Client: The target is an isochorismatase family protein from Lachnospiraceae, possibly just one domain of it.

Target sequence: MGLDYLREKGKDTVIIVGLQTDYCIDATVKCGFEHGLKMIVPANTNSTIDNKYMTAENSYRYYNEFMWNGRYAECISFEKTLELINR

Starting nanobody, numbered sequentially along the chain: DVQLVESGGGSVQAGGSLRLSCAASGRTSGIFIYAWFRQAPGKEREFVVAIILTLGITSYADSVKGRFTISVDNAKDTVYLQMNSLKPEDTAVYYCAAIVKDSSTGEINMYWGLGTQVTVSS

The two are predicted to dock like this:
């Protein structure tokens, strides 16, 4: 399972990247949210493969642009993510 | 702790190329992301490029896409920035940064190099 995460020192914020968008990443985003963590998903840092209902691209857009953003996570640019770390 | 030392800066004519290097030393096993930032005189430091090491995912600032390329030699703990088609607006001090992840907690720290000057004359 190609998943990785970063947690800001002294904060309940988690940055999550990896594969697969619609499987392990989704499970981790939702689990972290339910445990009260602020989940950040940098753009273009998760991916998946086609399934019988959706292309990989449509899956990416569904989760990052619809399912997660504003509900379970902040789905923001990688540049913005690094700015939050650097503050 | 991680120390970062940039090299390869200098002066070139517009349209020229430079390759920056950043050698990491110290407790480098936790480095998760390398990044390059730059700061021109009188301006805020700005993001140039980053790479997530575990996935090889890169993200470039729009102003450098197609001209700059990040690469990593993991065996040497060294990150490179190949800068092609340089413009006068690329003139800045370039800083290497490393984001280090604590494997047990996932907590992060960010380390900075001292910077290397790049000057592009018209």
């Amino acid at each position: 399972m190609g998943l990785d995460y970063l947690r800001e020192k002294g904060k309940d914020t988690v940055i999550i990247v990896g594969l697969q968008t619609d499987y392990c990443i989704d499970a981790t985003v939702k689990c972290g949210f339910e445990h009260g963590l602020k989940m950040i998903v940098p753009a273009n840092t998760n991916s998946t493969i086609d399934n019988k209902y959706m292309t990989a691209e449509n899956s990416y857009r569904y989760y990052n642009e619809f399912m997660w953003n504003g509900r379970y996570a902040e789905c923001i640019s990688f540049e913005k993510t690094l700015e939050l770390i650097n503050r | 702790d991680v120390q970062l030392v940039e090299s390869g800066g200098g002066s070139v004519q517009a349209g020229g190329s430079l390759r920056l290097s950043c050698a990491a030393s110290g407790r480098t096993s936790g480095i998760f992301i390398y990044a390059w930032f730059r700061q021109a005189p009188g301006k805020e430091r700005e993001f140039v490029v980053a790479i997530i090491l575990t996935l090889g995912i890169t993200s470039y600032a729009d102003s450098v896409k197609g001209r700059f390329t990040i690469s990593v030699d993991n065996a040497k703990d060294t990150v490179y920035l190949q800068m092609n088609s340089l413009k006068p607006e690329d003139t800045a001090v370039y800083y290497c940064a490393a984001i280090v992840k604590d494997s047990s907690t996932g907590e992060i720290n960010m380390y900075w190099g001292l910077g290397t000057q790049v000057t592009v004359s018209s």

Consultant: All structures and binding changes here come from a model's predictions for each variant, not from measurements.

Client: What happens with the nanobody substitutions Ser59 to Trp, Gly106 to Trp and Asn109 to Tyr? In CDR2, Ser59 rests against target Phe78. In CDR3, Gly106 shares a backbone hydrogen bond with target Arg7, and Asn109 has no consistent partner.

Consultant: The predicted effect is negative, with no reliable binding arrangement. Three added aromatic side chains may crowd the interface, but none can be singled out.

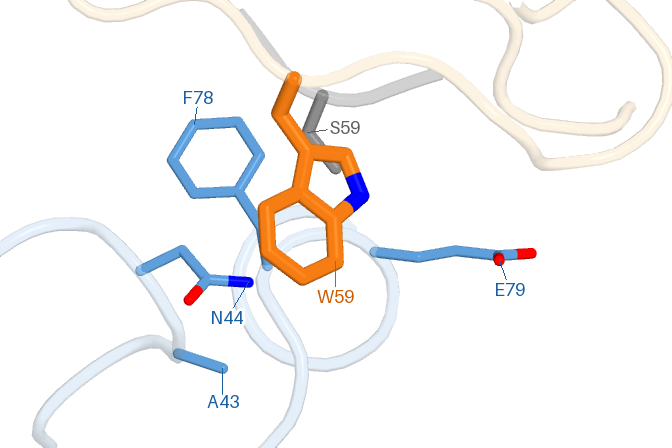
Ser59 to Trp near target Asn44, Phe78 and Glu79, with the old side chain gray, the new one orange and target residues blue. In every panel, a dashed line is a polar contact in that particular model; some don't hold up in repeat predictions, and the text doesn't count them.

Client: And Lys101 to Val? This CDR3 lysine grips a target strand, forming a salt bridge with Asp4, hydrogen bonding to the Tyr5 backbone and lying against Leu6.

Consultant: That is expected to hurt. Valine only grazes target Leu6, and both polar links disappear, presumably because it is short and has no side-chain hydrogen bond donor.

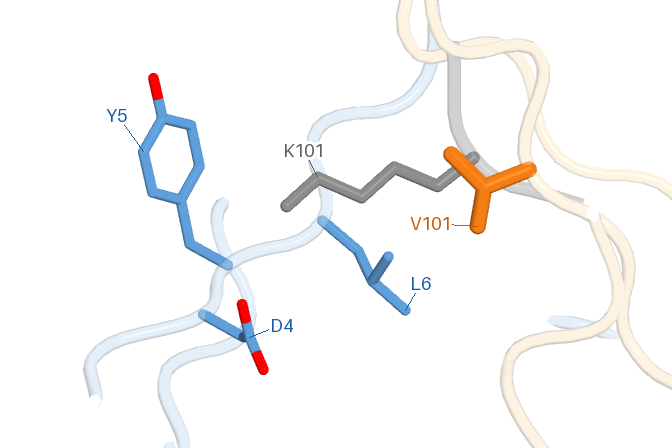
Lys101 to Val beside target Asp4, Tyr5 and Leu6.

Client: What about Ala50 to Val, where CDR2 meets Phe78 on the target's helix?

Consultant: The modelled interface deteriorates, and the nanobody's placement becomes uncertain. The space against that ring may fit a methyl group but not a branched side chain.

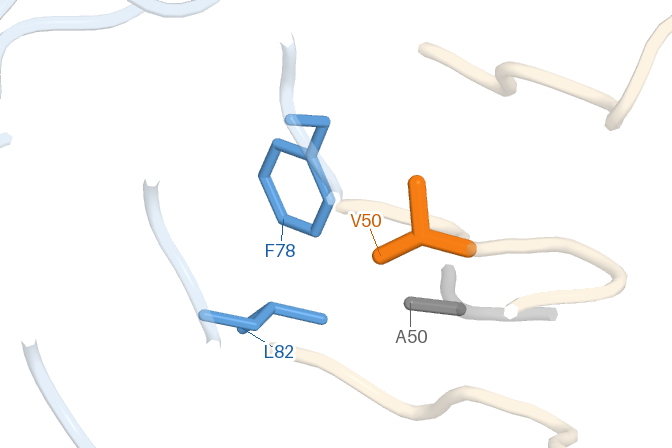
Ala50 to Val near target Phe78 and Leu82.

Client: Ile57, also in CDR2, leans on Thr45 in a target loop. How does Ile57 to Phe fare?

Consultant: Predicted binding is essentially unchanged, so the parent stays. Phenylalanine meets the same threonine, suggesting room for a ring but little to gain from it.

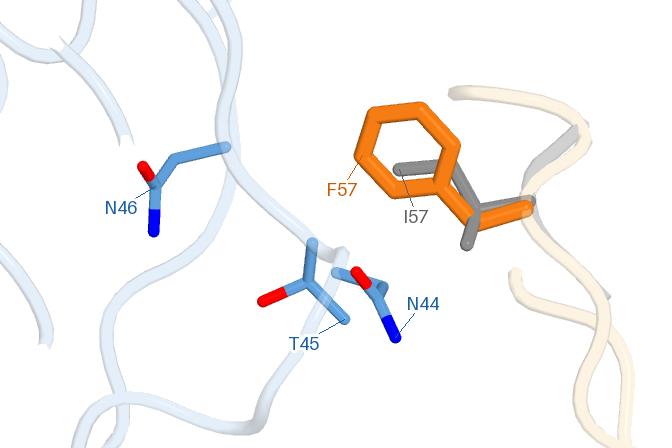
Ile57 to Phe beside target Asn44, Thr45 and Asn46.

Client: Suppose we combine Ala35 to Asn, Thr54 to Pro and Leu55 to Ile. Ala35 in CDR1 brushes target Leu82. In CDR2, Thr54 grazes target Asp4, and Leu55 covers target Val17 and Gly18.

Consultant: This is predicted to impair binding severely, leaving no trustworthy model of the complex. Proline could distort CDR2, or asparagine could sit poorly beside a hydrophobic residue, but the effects cannot be separated.

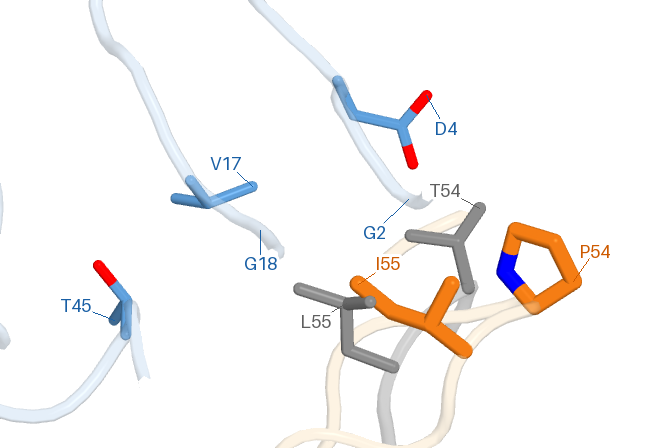
Leu55 to Ile and Thr54 to Pro near target Asp4, Val17 and Gly18.

Client: What does Gly106 to Tyr do, given the glycine's backbone bond to target Arg7?

Consultant: The predicted effect is neutral. The bond survives and the ring meets target Tyr5, while binder Ile108 loses touch with target Glu8. A backbone bond needs no particular side chain, which may explain the tolerance.

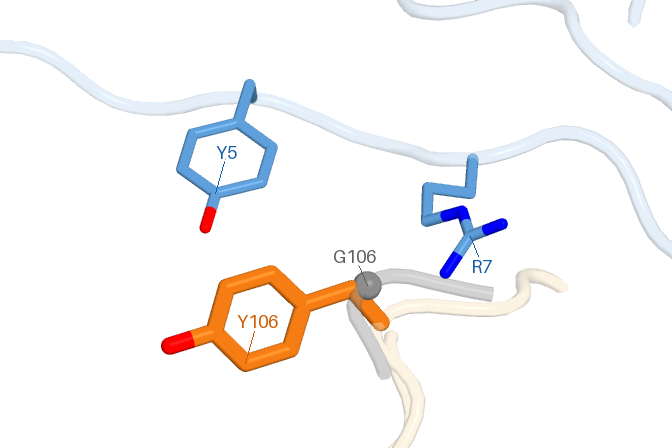
Gly106 to Tyr beside target Tyr5 and Arg7.

Client: And Gly106 to Gln, at that same backbone contact?

Consultant: It is expected to make little difference, and the parent keeps glycine. Glutamine also preserves the bond and reaches target Tyr5, so touching that ring apparently adds little.

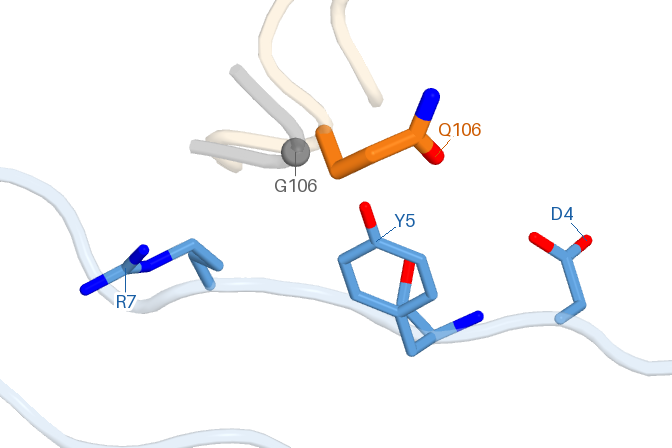
Gly106 to Gln near target Asp4, Tyr5 and Arg7.

Client: Ile52 in CDR2 nestles among target Val17, Thr45 and Phe78. What follows from Ile52 to Ala?

Consultant: The modelled interface deteriorates, with no dependable docking. Alanine probably leaves a gap where isoleucine fills a largely hydrophobic patch.

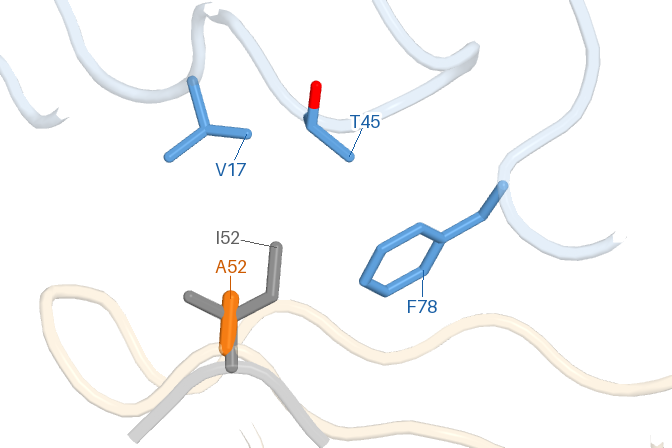
Ile52 to Ala among target Val17, Thr45 and Phe78.

Client: How about Ile52 to Tyr, Lys101 to His and Met110 to Leu? The first two contact that patch and the target's Asp4 strand, respectively, while Met110 in CDR3 lies against target Ile85 and Asn86.

Consultant: The predicted effect is strongly negative, and the new contacts cannot be placed reliably. Tyrosine may be too bulky, and histidine lacks lysine's reach and steady charge, though any of the three could contribute.

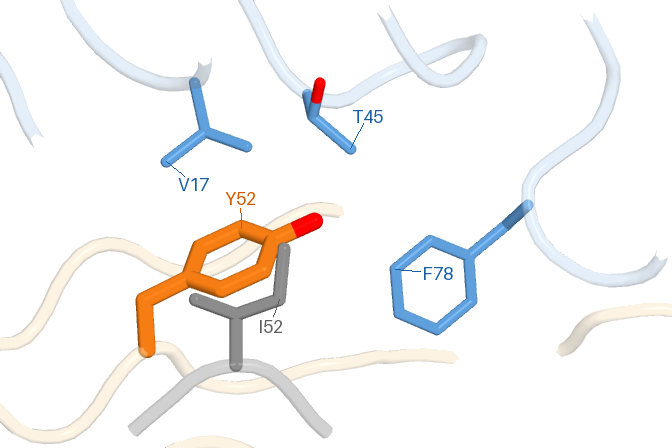
Ile52 to Tyr among target Val17, Thr45 and Phe78.

Client: What of Thr54 to Ser, where the threonine only skims target Asp4?

Consultant: The modelled interface holds about level, so threonine stays. Serine hydrogen bonds to the aspartate, but that may merely replace bonds both groups would make with water.

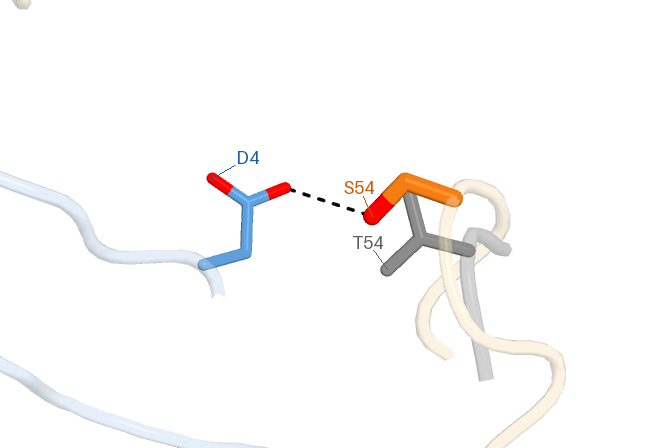
Thr54 to Ser beside target Asp4.

Client: Consider Ile52 to Val, Ile99 to Ala and Lys101 to Trp. Ile52 touches target Val17, Thr45 and Phe78, Ile99 in CDR3 touches target Ile85, and Lys101 pairs with target Asp4.

Consultant: Together they are expected to hurt, and no convincing complex emerges. Trimming two hydrophobic side chains while removing lysine's polar links plausibly costs grip, in unknown shares.

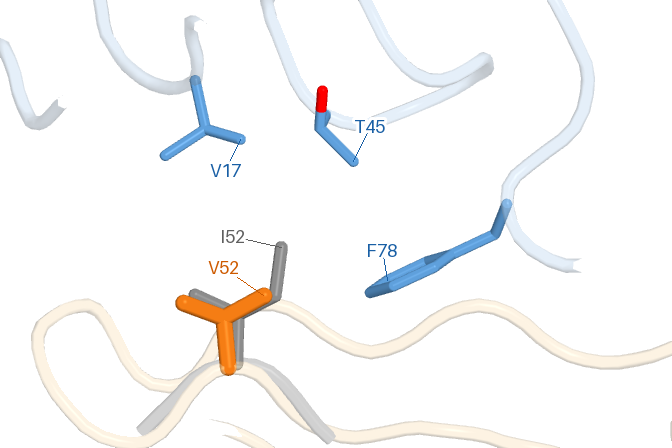
Ile52 to Val among target Val17, Thr45 and Phe78.

Client: And Thr54 to Pro, Ile57 to Glu and Ser59 to Leu? These CDR2 residues currently graze target Asp4, lean on target Thr45 and meet target Phe78, respectively.

Consultant: The combination is predicted to impair binding, with the nanobody's position unresolved. A stiffened loop, a charge at a packing contact or crowding near Phe78 could each be responsible.

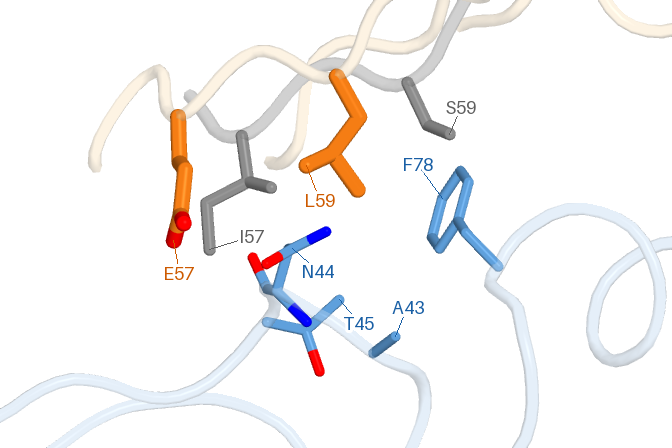
Ser59 to Leu and Ile57 to Glu near target Asn44, Thr45 and Phe78.

Client: What happens with Phe32 to His, Ile52 to Arg and Gly106 to Asn? Phe32 in CDR1 lies against target Asp4 and Leu6, Ile52 fills the patch by target Val17, and Gly106 bonds to target Arg7.

Consultant: The modelled interface deteriorates sharply, and no arrangement is credible. Burying arginine's charge in a hydrophobic patch is a plausible cause, although this variant does not isolate it.

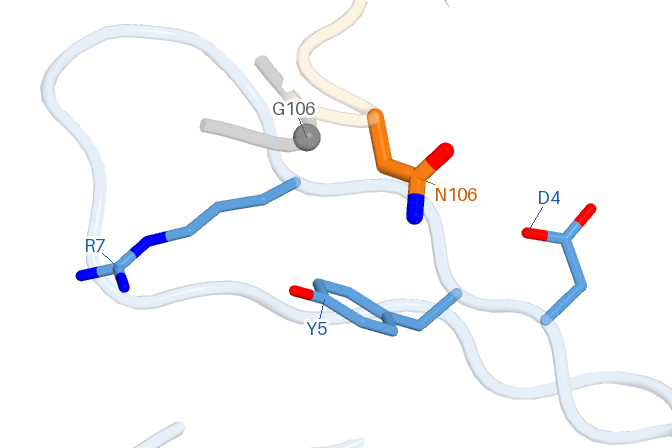
Gly106 to Asn near target Asp4, Tyr5 and Arg7.

Client: What about Lys101 to Arg, given lysine's links to target Asp4, Tyr5 and Leu6?

Consultant: That is predicted to improve binding, and this variant becomes the parent. Arginine keeps the bond to the Tyr5 backbone and the Leu6 contact, but loses the salt bridge. The contacts don't explain the gain. Alongside the valine result, they suggest that a long hydrogen bond donor matters more than that particular ion pair.

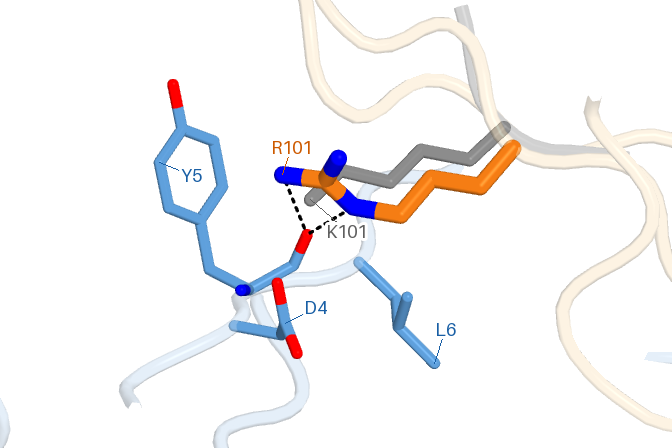
Lys101 to Arg beside target Asp4, Tyr5 and Leu6.

Client: From there, take Arg101 to Lys, Ser104 to Val and Ile108 to Ala, all in CDR3. Arg101 holds target Tyr5 and Leu6, and Ser104 brushes Tyr5. Ile108 touches target Leu6, Glu8 and Ile85, and shares a backbone bond with target Arg7.

Consultant: The modelled interface improves, and all three carry forward into the new parent. Lys101 regains the salt bridge to target Asp4 and also lies against Tyr5, while Val104 has no lasting contact. Ala108 keeps everything except target Glu8. Binder Phe37 and Ile99 gain contact with target Leu82, and binder Ile52 with target Val17, though binder Leu55 leaves target Gly18.

The smaller residue at 108 may let the surfaces settle closer, but its contribution cannot be separated from that of Val104.

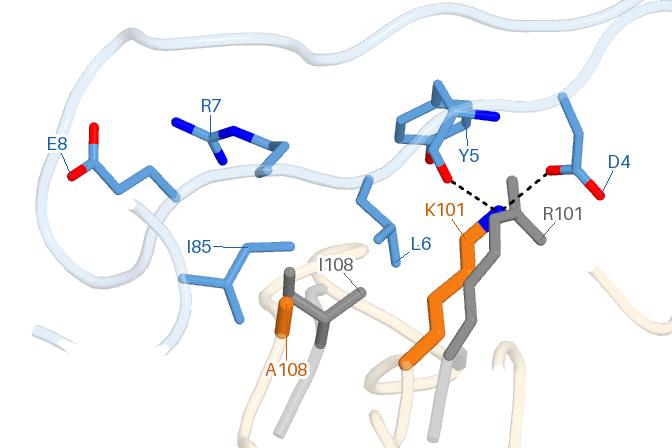
Ile108 to Ala and Arg101 to Lys near target Asp4, Tyr5, Leu6, Arg7 and Ile85.

Client: How do Ile33 to Leu, Gly106 to Phe and Asn109 to Leu fare? Ile33 in CDR1 touches target Phe78, Gly106 bonds to target Arg7, and Asn109 now hydrogen bonds to target Lys9.

Consultant: The predicted effect is negligible, so the parent stands. Leu33 adds target Leu82, Phe106 keeps the backbone bond while resting on target Tyr5 and Arg7, and Leu109 trades its hydrogen bond for packing against Lys9. Binder Leu55 also reaches target Gly2. However, binder Ile99 loses target Leu82 and Lys101 stops packing against target Tyr5, so gains and losses may cancel.

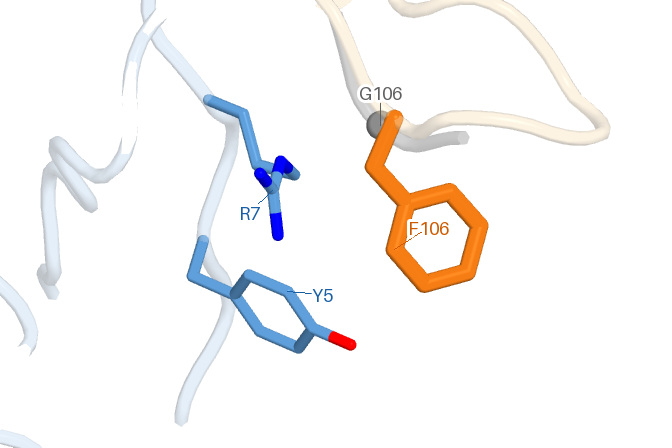
Gly106 to Phe beside target Tyr5 and Arg7.

Client: And Gly106 to Ile, at the backbone bond to target Arg7?

Consultant: It is expected to hurt. Isoleucine keeps the bond and touches target Tyr5, Leu6 and Arg7, while binder Lys101 loses its packing against Tyr5. The variant with Phe106 lost that too without a net penalty, so the contacts are an incomplete explanation. Isoleucine branches right beside the backbone, unlike tyrosine, glutamine or phenylalanine, and may fit this loop less comfortably.

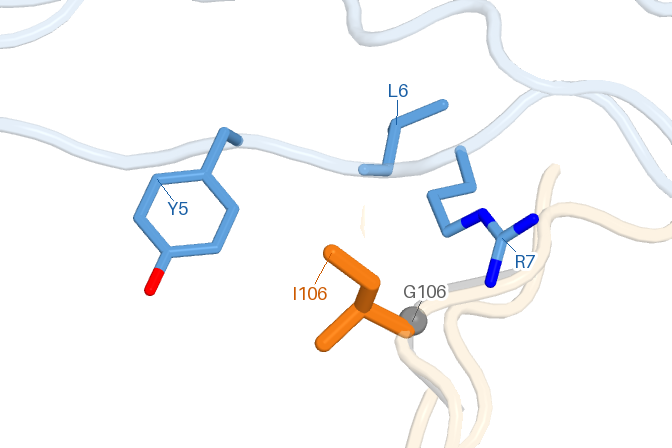
Gly106 to Ile beside target Tyr5, Leu6 and Arg7.

Client: Which design comes out best overall?

Consultant: The one differing from the start only by Ser104 to Val and Ile108 to Ala. Its predicted binding is far better, with moderate confidence in the modelled interface.

Final sequence: DVQLVESGGGSVQAGGSLRLSCAASGRTSGIFIYAWFRQAPGKEREFVVAIILTLGITSYADSVKGRFTISVDNAKDTVYLQMNSLKPEDTAVYYCAAIVKDSVTGEANMYWGLGTQVTVSS

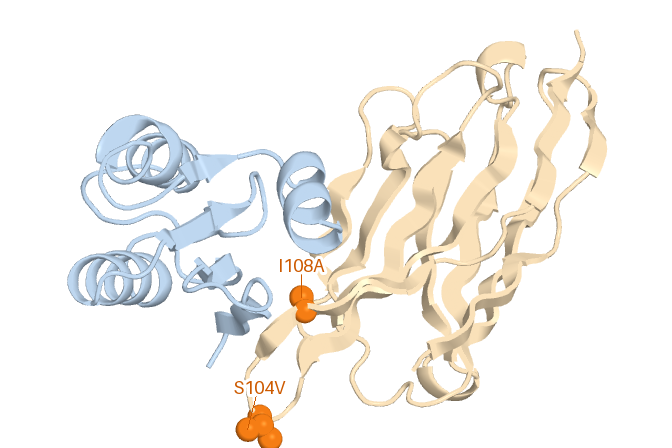
The whole final complex, with the target pale blue, the binder pale orange and side chains that differ from the start as orange spheres.

Client: So what does this target want from a binder?

Consultant: The predictions favor a polar grip on the target's strand from Asp4 to Arg7. That means a long, positive side chain at binder position 101, either lysine or arginine, and backbone bonds from positions 106 and 108 to target Arg7. Alanine at 108 is favored together with Val104. Glycine suffices at 106, where tyrosine and glutamine are tolerated.

They also favor closely fitted, mostly hydrophobic packing. On the binder, Ala50 stays small against target Phe78, and Ile52 fills the space between target Val17 and Phe78. Binder Ile33, Phe37, Phe47 and Ile99 cover the target helix from Phe78 to Ile85, with Met110 and Trp112 at target Asn86, though these contacts lack individual tests.

The predictions argue against valine at 50 or 101, alanine at 52 and isoleucine at 106. Extra bulk at 57 or a serine hydrogen bond at 54 brings no expected benefit, so an added contact does not by itself make a better design.